# Refining a minibinder against a Lentisphaera GST N-terminal domain-containing protein

A loop tyrosine, touched by two binder helices at once, distinguishes this site on a GST N-terminal domain-containing protein from Lentisphaera.

Target sequence, possibly one domain of the protein: MLELKLYSSNGCPFCRKVTSFMSSNGIELDVEDPYSNRDAMSTFKKLTGKTQVPCLMINGKPMHESDDIINWLRGEFL

Starting binder, 73 residues: MKKKKKAKKKASKEQSRELRMFRRFLRSLKRSLKEKLNREDLRYLLEAIKEDYMEDFGFDEETVEEIIEEVLR

Modelled complex:
Amino acid sequence: MLELKLYSSNGCPFCRKVTSFMSSNGIELDVEDPYSNRDAMSTFKKLTGKTQVPCLMINGKPMHESDDIINWLRGEFL
Amino acid sequence: MKKKKKAKKKASKEQSRELRMFRRFLRSLKRSLKEKLNREDLRYLLEAIKEDYMEDFGFDEETVEEIIEEVLR
């Protein structure tokens, strides 16, 4: 079973690049903003070791870099 | 003591473009999150992001802290 979650915050241009790609291609994922409160920030740092967004969690494994995320989504969903 | 800051920096010329992009990024985050985070939580976020960027880019810490204060005004 494939479990996907996108960590994305709208103030980040690279995040908007990923979410715009998703919207343009009808891809819908669970999306969470790890910058929305301190608890979310702390949890994200524990899970990934970083503060950077965007981050696609694939079965609990983080993938950073918007271009890598877009390429992965293209291969999986398109 | 209040200062009006323009987009001037103490960084070397090589770092100026990266610092300008970093400043824009933090301003965009503040604009996006100011209705969700109070000032203290927003500072916490920006300081955490600073730590990651300092490790990756070697920015002068004083300069980055000045940018954070400017954004938080």
């Amino acid at each position: 079973m494939l479990e996907l979650k996108l960590y994305s915050s709208n103030g980040c241009p690279f995040c908007r690049k990923v979410t715009s790609f998703m919207s343009s291609n009808g891809i819908e994922l669970d999306v969470e903003d790890p910058y929305s409160n301190r608890d979310a920030m702390s949890t994200f740092k524990k899970l990934t070791g970083k503060t950077q967004v965007p981050c696609l969690m694939i079965n609990g494994k983080p993938m950073h870099e918007s271009d890598d995320i877009i390429n992965w989504l293209r291969g999986e969903f398109l | 003591m209040k200062k009006k800051k323009k987009a001037k920096k103490k960084a070397s010329k090589e770092q100026s473009r990266e610092l300008r992009m970093f400043r824009r990024f933090l301003r965009s985050l503040k604009r996006s999150l100011k209705e969700k985070l109070n000032r203290e939580d927003l500072r916490y976020l920006l300081e955490a992001i600073k730590e990651d960027y300092m490790e990756d880019f070697g920015f002068d810490e004083e300069t980055v802290e000045e940018i954070i204060e400017e954004v938080l005004r």

That tyrosine is target Y35. The binder meets it with L29 and L33 from helix 1 and with L45 and I49 from helix 2. Helix 1 also lies along target G11, C12 and P13, while helix 2 crosses target M41 and forms salt bridges from D41 to target R38 and from D52 to target K45.

All structures and binding effects here are computed predictions, not laboratory measurements. Each mutant is compared with the parent sequence, the best design up to that point.

## 1. D41Q and L45Y

D41Q with L45Y is predicted to diminish binding greatly. In helix 2, glutamine removes the charge that pairs with target R38, and tyrosine may crowd the space leucine fills against target Y35 and M41. The mutant cannot be placed reliably, so both explanations are inferences, and the pair is dropped.

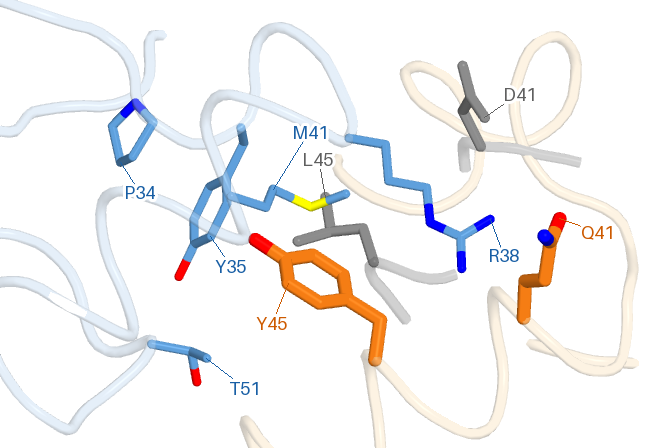
L45Y and D41Q near target Y35, R38 and M41, with old side chains gray, new ones orange and target residues blue. Only one of the repeated predictions is pictured each time, with dashes for its possible hydrogen bonds; the text counts only contacts that most of the models share.

## 2. Y44F and A48T

With Y44F and A48T, predicted binding is weaker. In the parent's helix 2, Y44 rests against target R38 and M41, while A48 just reaches target T51. A branched threonine may suit this helical position poorly, but the mutant's placement is uncertain and neither change can be singled out. The parent stands.

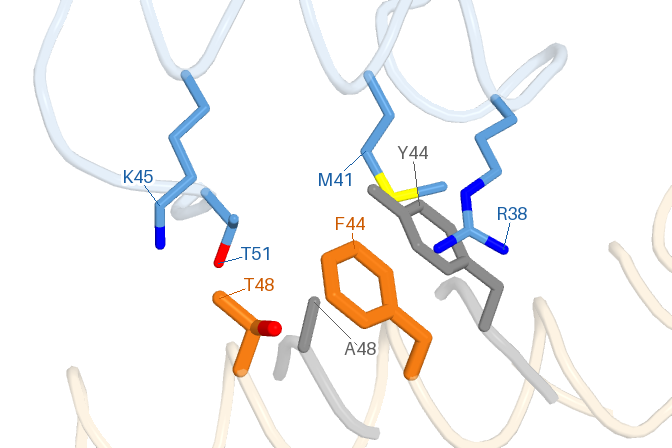
Y44F and A48T beside target R38, M41, K45 and T51.

## 3. L29E and D52Y

The mutant carrying L29E and D52Y is expected to be a weaker binder. E29 hydrogen-bonds to target S9, but gives up leucine's packing and brings a negative charge near target D33. Y52 lies against target Q52 and V53 and forfeits the salt bridge to target K45.

The binder shifts, bringing M21 onto target P13 and F14 while L33 leaves target Y35 and L37 leaves target M41. The gains apparently fail to repay the losses, and neither change is kept.

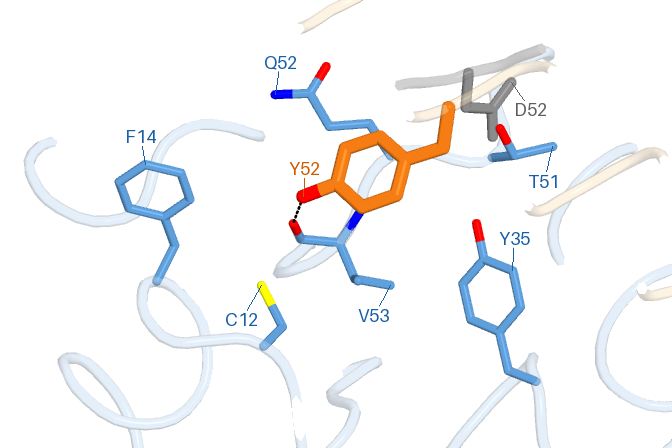
D52Y near target T51, Q52 and V53, with the old binder overlaid on the new pose.

## 4. L29I

For L29I alone, the predicted effect is negative. Leucine sits against target G11 and Y35, and isoleucine, which branches closer to the backbone, may fit less well in this parent. No dependable model of the complex is available to check that idea. The parent is unchanged.

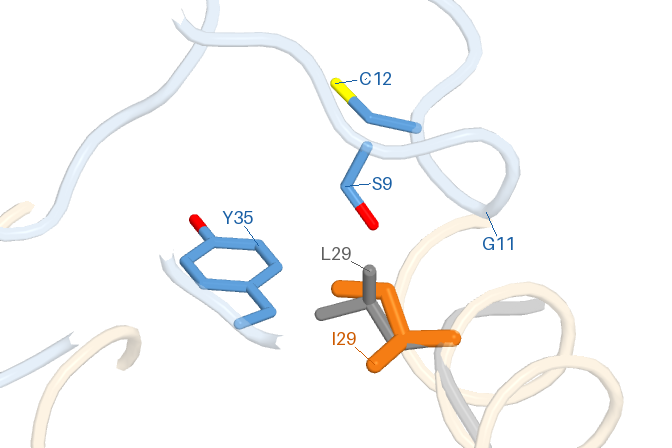
L29I among target S9, G11, C12 and Y35.

## 5. L29H and L33H

Combining L29H and L33H is predicted to diminish binding. Both leucines offer target Y35 a hydrophobic surface, which the more polar histidines probably replace poorly. How this mutant would sit is unclear, and it is set aside.

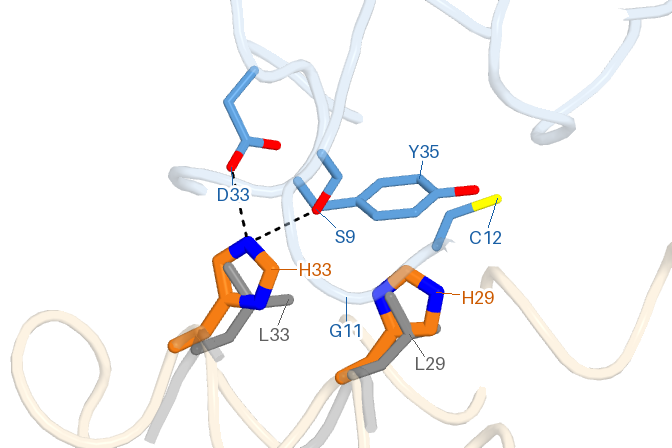
L29H and L33H near target G11, D33 and Y35.

## 6. I49H and D52E

After I49H and D52E, predicted binding is far weaker. Histidine puts a polar ring where I49 meets target Y35. Glutamate keeps the charge of D52, but its extra length could upset the hydrogen bonds to target T51. Without a trustworthy placement these remain possibilities, and both changes are discarded.

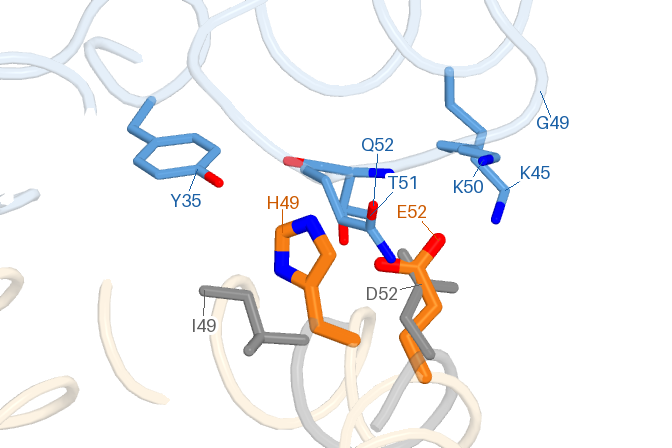
D52E and I49H near target Y35, K45 and T51, with the mutant overlaid on the earlier pose.

## 7. L45I

The L45I mutant is predicted to bind more tightly. Like leucine, isoleucine contacts target Y35 and M41. Elsewhere, binder S28 settles against target G11, and binder L37 loses contact with target M41. A different hydrophobic shape may seat the helices better, although the contacts do not establish why. This becomes the parent sequence.

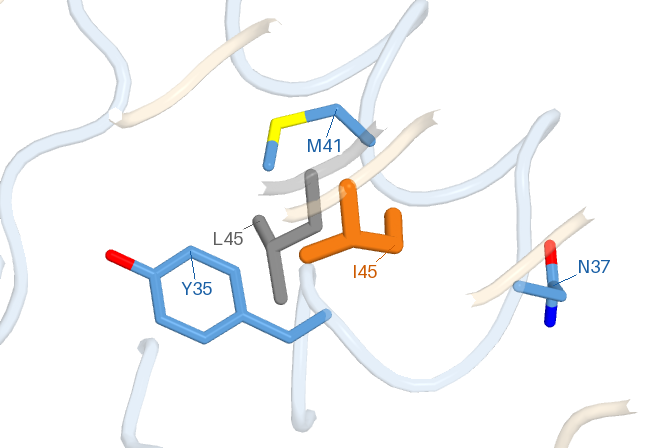
L45I with target Y35, N37 and M41.

## 8. Y44F and V64A

Y44F together with V64A is predicted to boost binding. Phenylalanine still lies against target R38 and M41, suggesting that the tyrosine hydroxyl is dispensable. Position 64, in helix 3, has no persistent target contact before or after. Binder D52 gains contact with target K50 and renews its salt bridge to target K45, while S28 packs less closely against target G11.

Both changes are carried forward, with neither isolated. Mutant 2 also contains Y44F, so its setback may reflect A48T or the earlier parent.

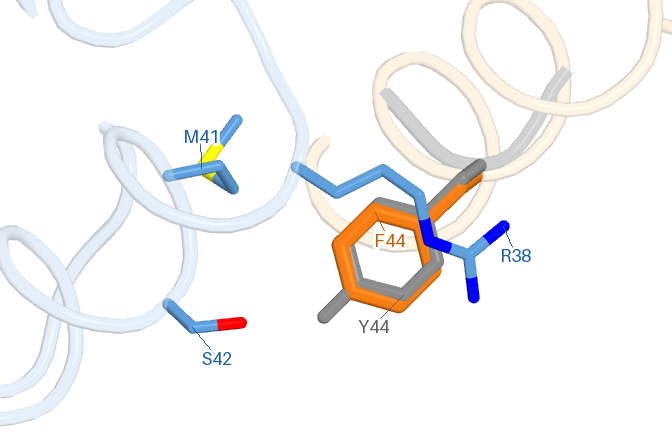
Y44F beside target R38, M41 and S42.

## 9. M1Q and S28N

With M1Q and S28N, the design is predicted to bind more weakly. Binder position 1 has no lasting contact in either form. In helix 1, however, S28 hydrogen-bonds to the backbone of target G11, which the larger asparagine only grazes. That lost bond is the likelier cause, and the parent is retained.

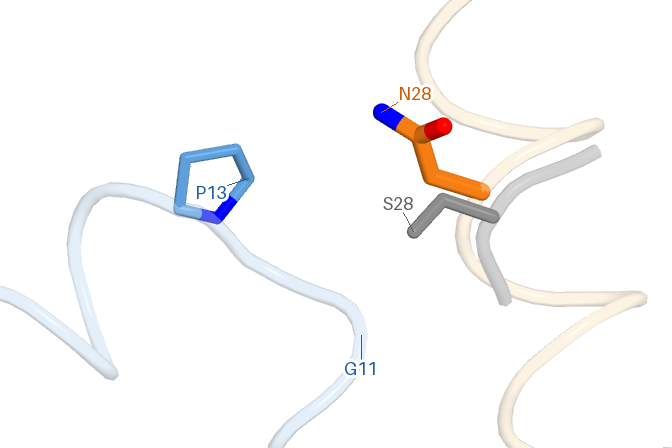
S28N near target G11 and P13.

## 10. L29I

Made in the current parent, L29I has a positive predicted effect. Isoleucine touches target G11 and Y35 just as leucine does, so the contacts do not explain the gain. Since mutant 4, the binder has acquired L45I, Y44F and V64A. Positions 29 and 45 share target Y35 as a partner, so the best shape at one may depend on the other. I29 joins the parent sequence.

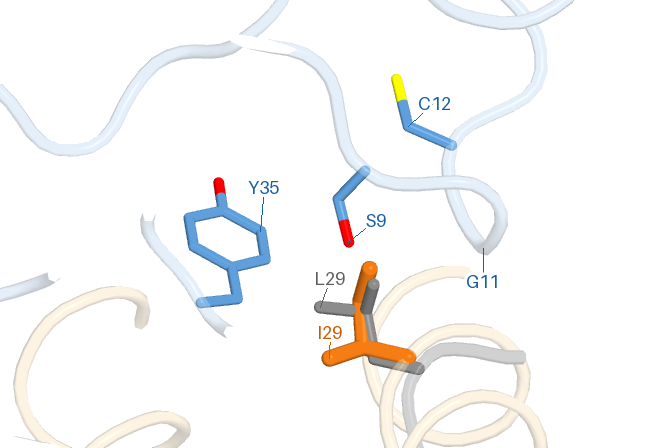
L29I beside target S9, G11, C12 and Y35.

## 11. S32Y and A48M

The mutant with S32Y and A48M is expected to be a stronger binder. In helix 1, serine only brushes target N10 and G11 in this parent, whereas tyrosine rests against both. In helix 2, alanine contacts target M41, while the long, flexible methionine also reaches target K45 and T51.

Binder I29 gains target C12, and target M41 exchanges contact with binder F44 for binder I49. The larger side chains plausibly fill unused space, though their contributions cannot be separated. Both are kept.

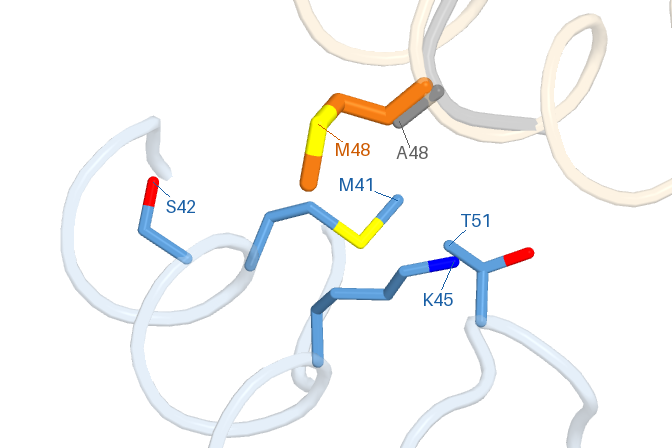
A48M among target M41, S42, K45 and T51.

## 12. Y32L and E40K

The predicted effect of Y32L with E40K is strongly negative. Leucine merely skims the target loop around N10 and G11. Binder F25 and I29 lose target C12 and I45 loses target Y35, although L37 gains target N37.

Position 40, in helix 2, stays in marginal contact with target R38, but now shares its positive charge. Lost packing, repulsion or both could be responsible, and the parent stands.

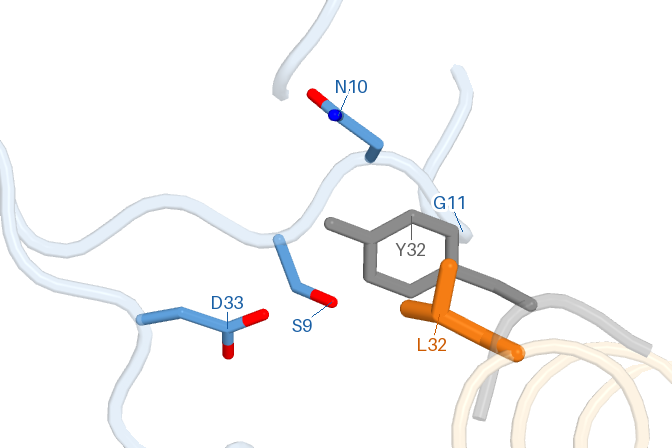
Y32L near target S9, N10, G11 and D33.

## 13. A11S

A11S leaves predicted binding about the same. Neither side chain at this binder loop position consistently touches the target, so the added hydroxyl has no evident partner there. Alanine stays.

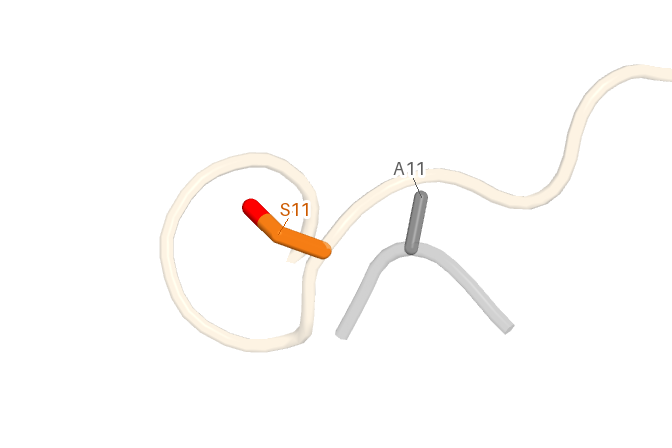
A11S, with the old binder overlaid on the new pose and no target residue close enough to draw.

## 14. M1Q

On its own, M1Q has an essentially neutral predicted effect. The binder's first residue again forms no stable contact, supporting the inference that S28N accounts for the outcome of mutant 9. The change is not adopted.

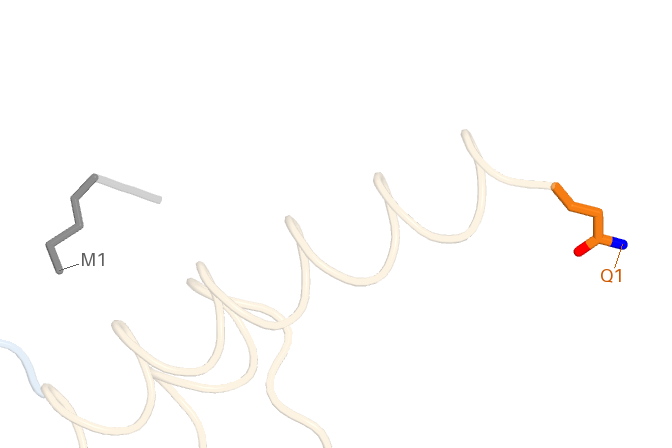
M1Q, with the old binder superimposed on the new pose and no target residue nearby.

## 15. L33Y

The L33Y mutant is predicted to bind about as tightly as its parent. Tyrosine preserves this helix 1 contact with target Y35 and adds hydrogen bonds to target S9 and D33, while binder Y32 bonds to target N10. However, I29 loses target C12 and I49 loses target M41. These effects may cancel, especially since new hydrogen bonds often just replace bonds to water. Leucine remains.

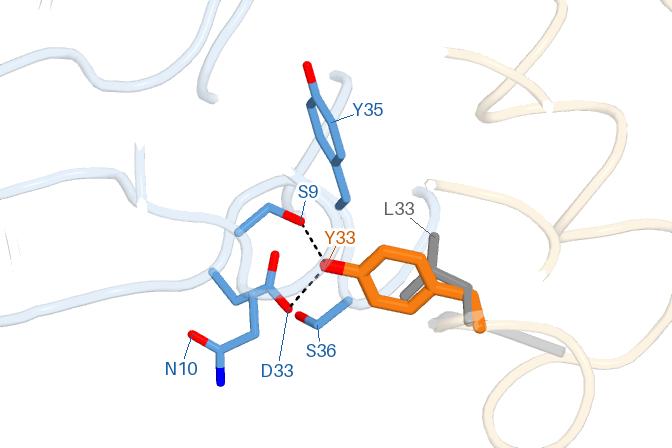
L33Y among target S9, N10, D33 and Y35.

## 16. E65Q

With E65Q, predicted binding is little changed. Removing this helix 3 charge probably matters little because neither residue maintains contact with the target. The parent keeps glutamate.

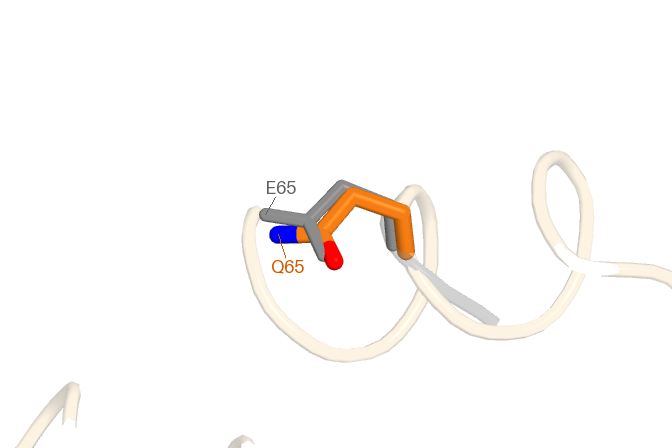
E65Q, with no target residue near enough to show.

## 17. S28E and F44Q

S28E with F44Q is predicted to diminish binding. Glutamate loses serine's hydrogen bond to the backbone of target G11 and makes only glancing contact with target G11 and R16. Glutamine still lies against target R38, but lacks an aromatic face. The lost bond echoes mutant 9, although either change could contribute. Neither is retained.

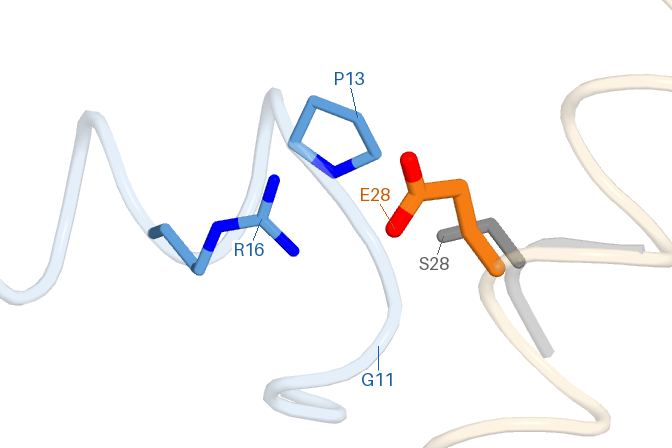
S28E near target G11, P13 and R16.

## What this target wants from a binder

The best design is mutant 11, which carries L29I, S32Y, Y44F, L45I, A48M and V64A and is predicted to bind far more tightly than the starting binder.

Final sequence: MKKKKKAKKKASKEQSRELRMFRRFLRSIKRYLKEKLNREDLRFILEMIKEDYMEDFGFDEETAEEIIEEVLR

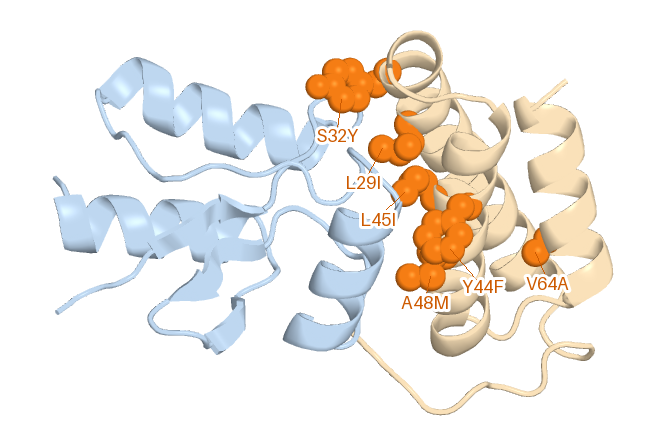
The final complex, with the target pale blue, the binder pale orange and side chains that differ from the start as orange spheres.

In this confidently modelled interface, the predictions favor hydrophobic side chains around target Y35 and M41, supplied by binder I29, L33, I45 and I49, with F25 nearby on target C12. Shape matters: isoleucine is preferred at 45, but at 29 only in the later parent, and 33 tolerates tyrosine. An aromatic ring at 32 and a methionine at 48 are favored as a pair, and phenylalanine serves at 44 beside target R38.

The favored designs also keep a small hydrogen-bonding serine at 28 for the target G11 backbone, an aspartate at 41 for target R38, and another at 52 for target K45 and T51.

The warnings come from paired changes and are therefore less certain. The predictions favor avoiding histidine or charged residues around target Y35, a bulky ring at binder position 45, longer side chains at 28 or 52, leucine in place of Y32, and positive charge near target R38.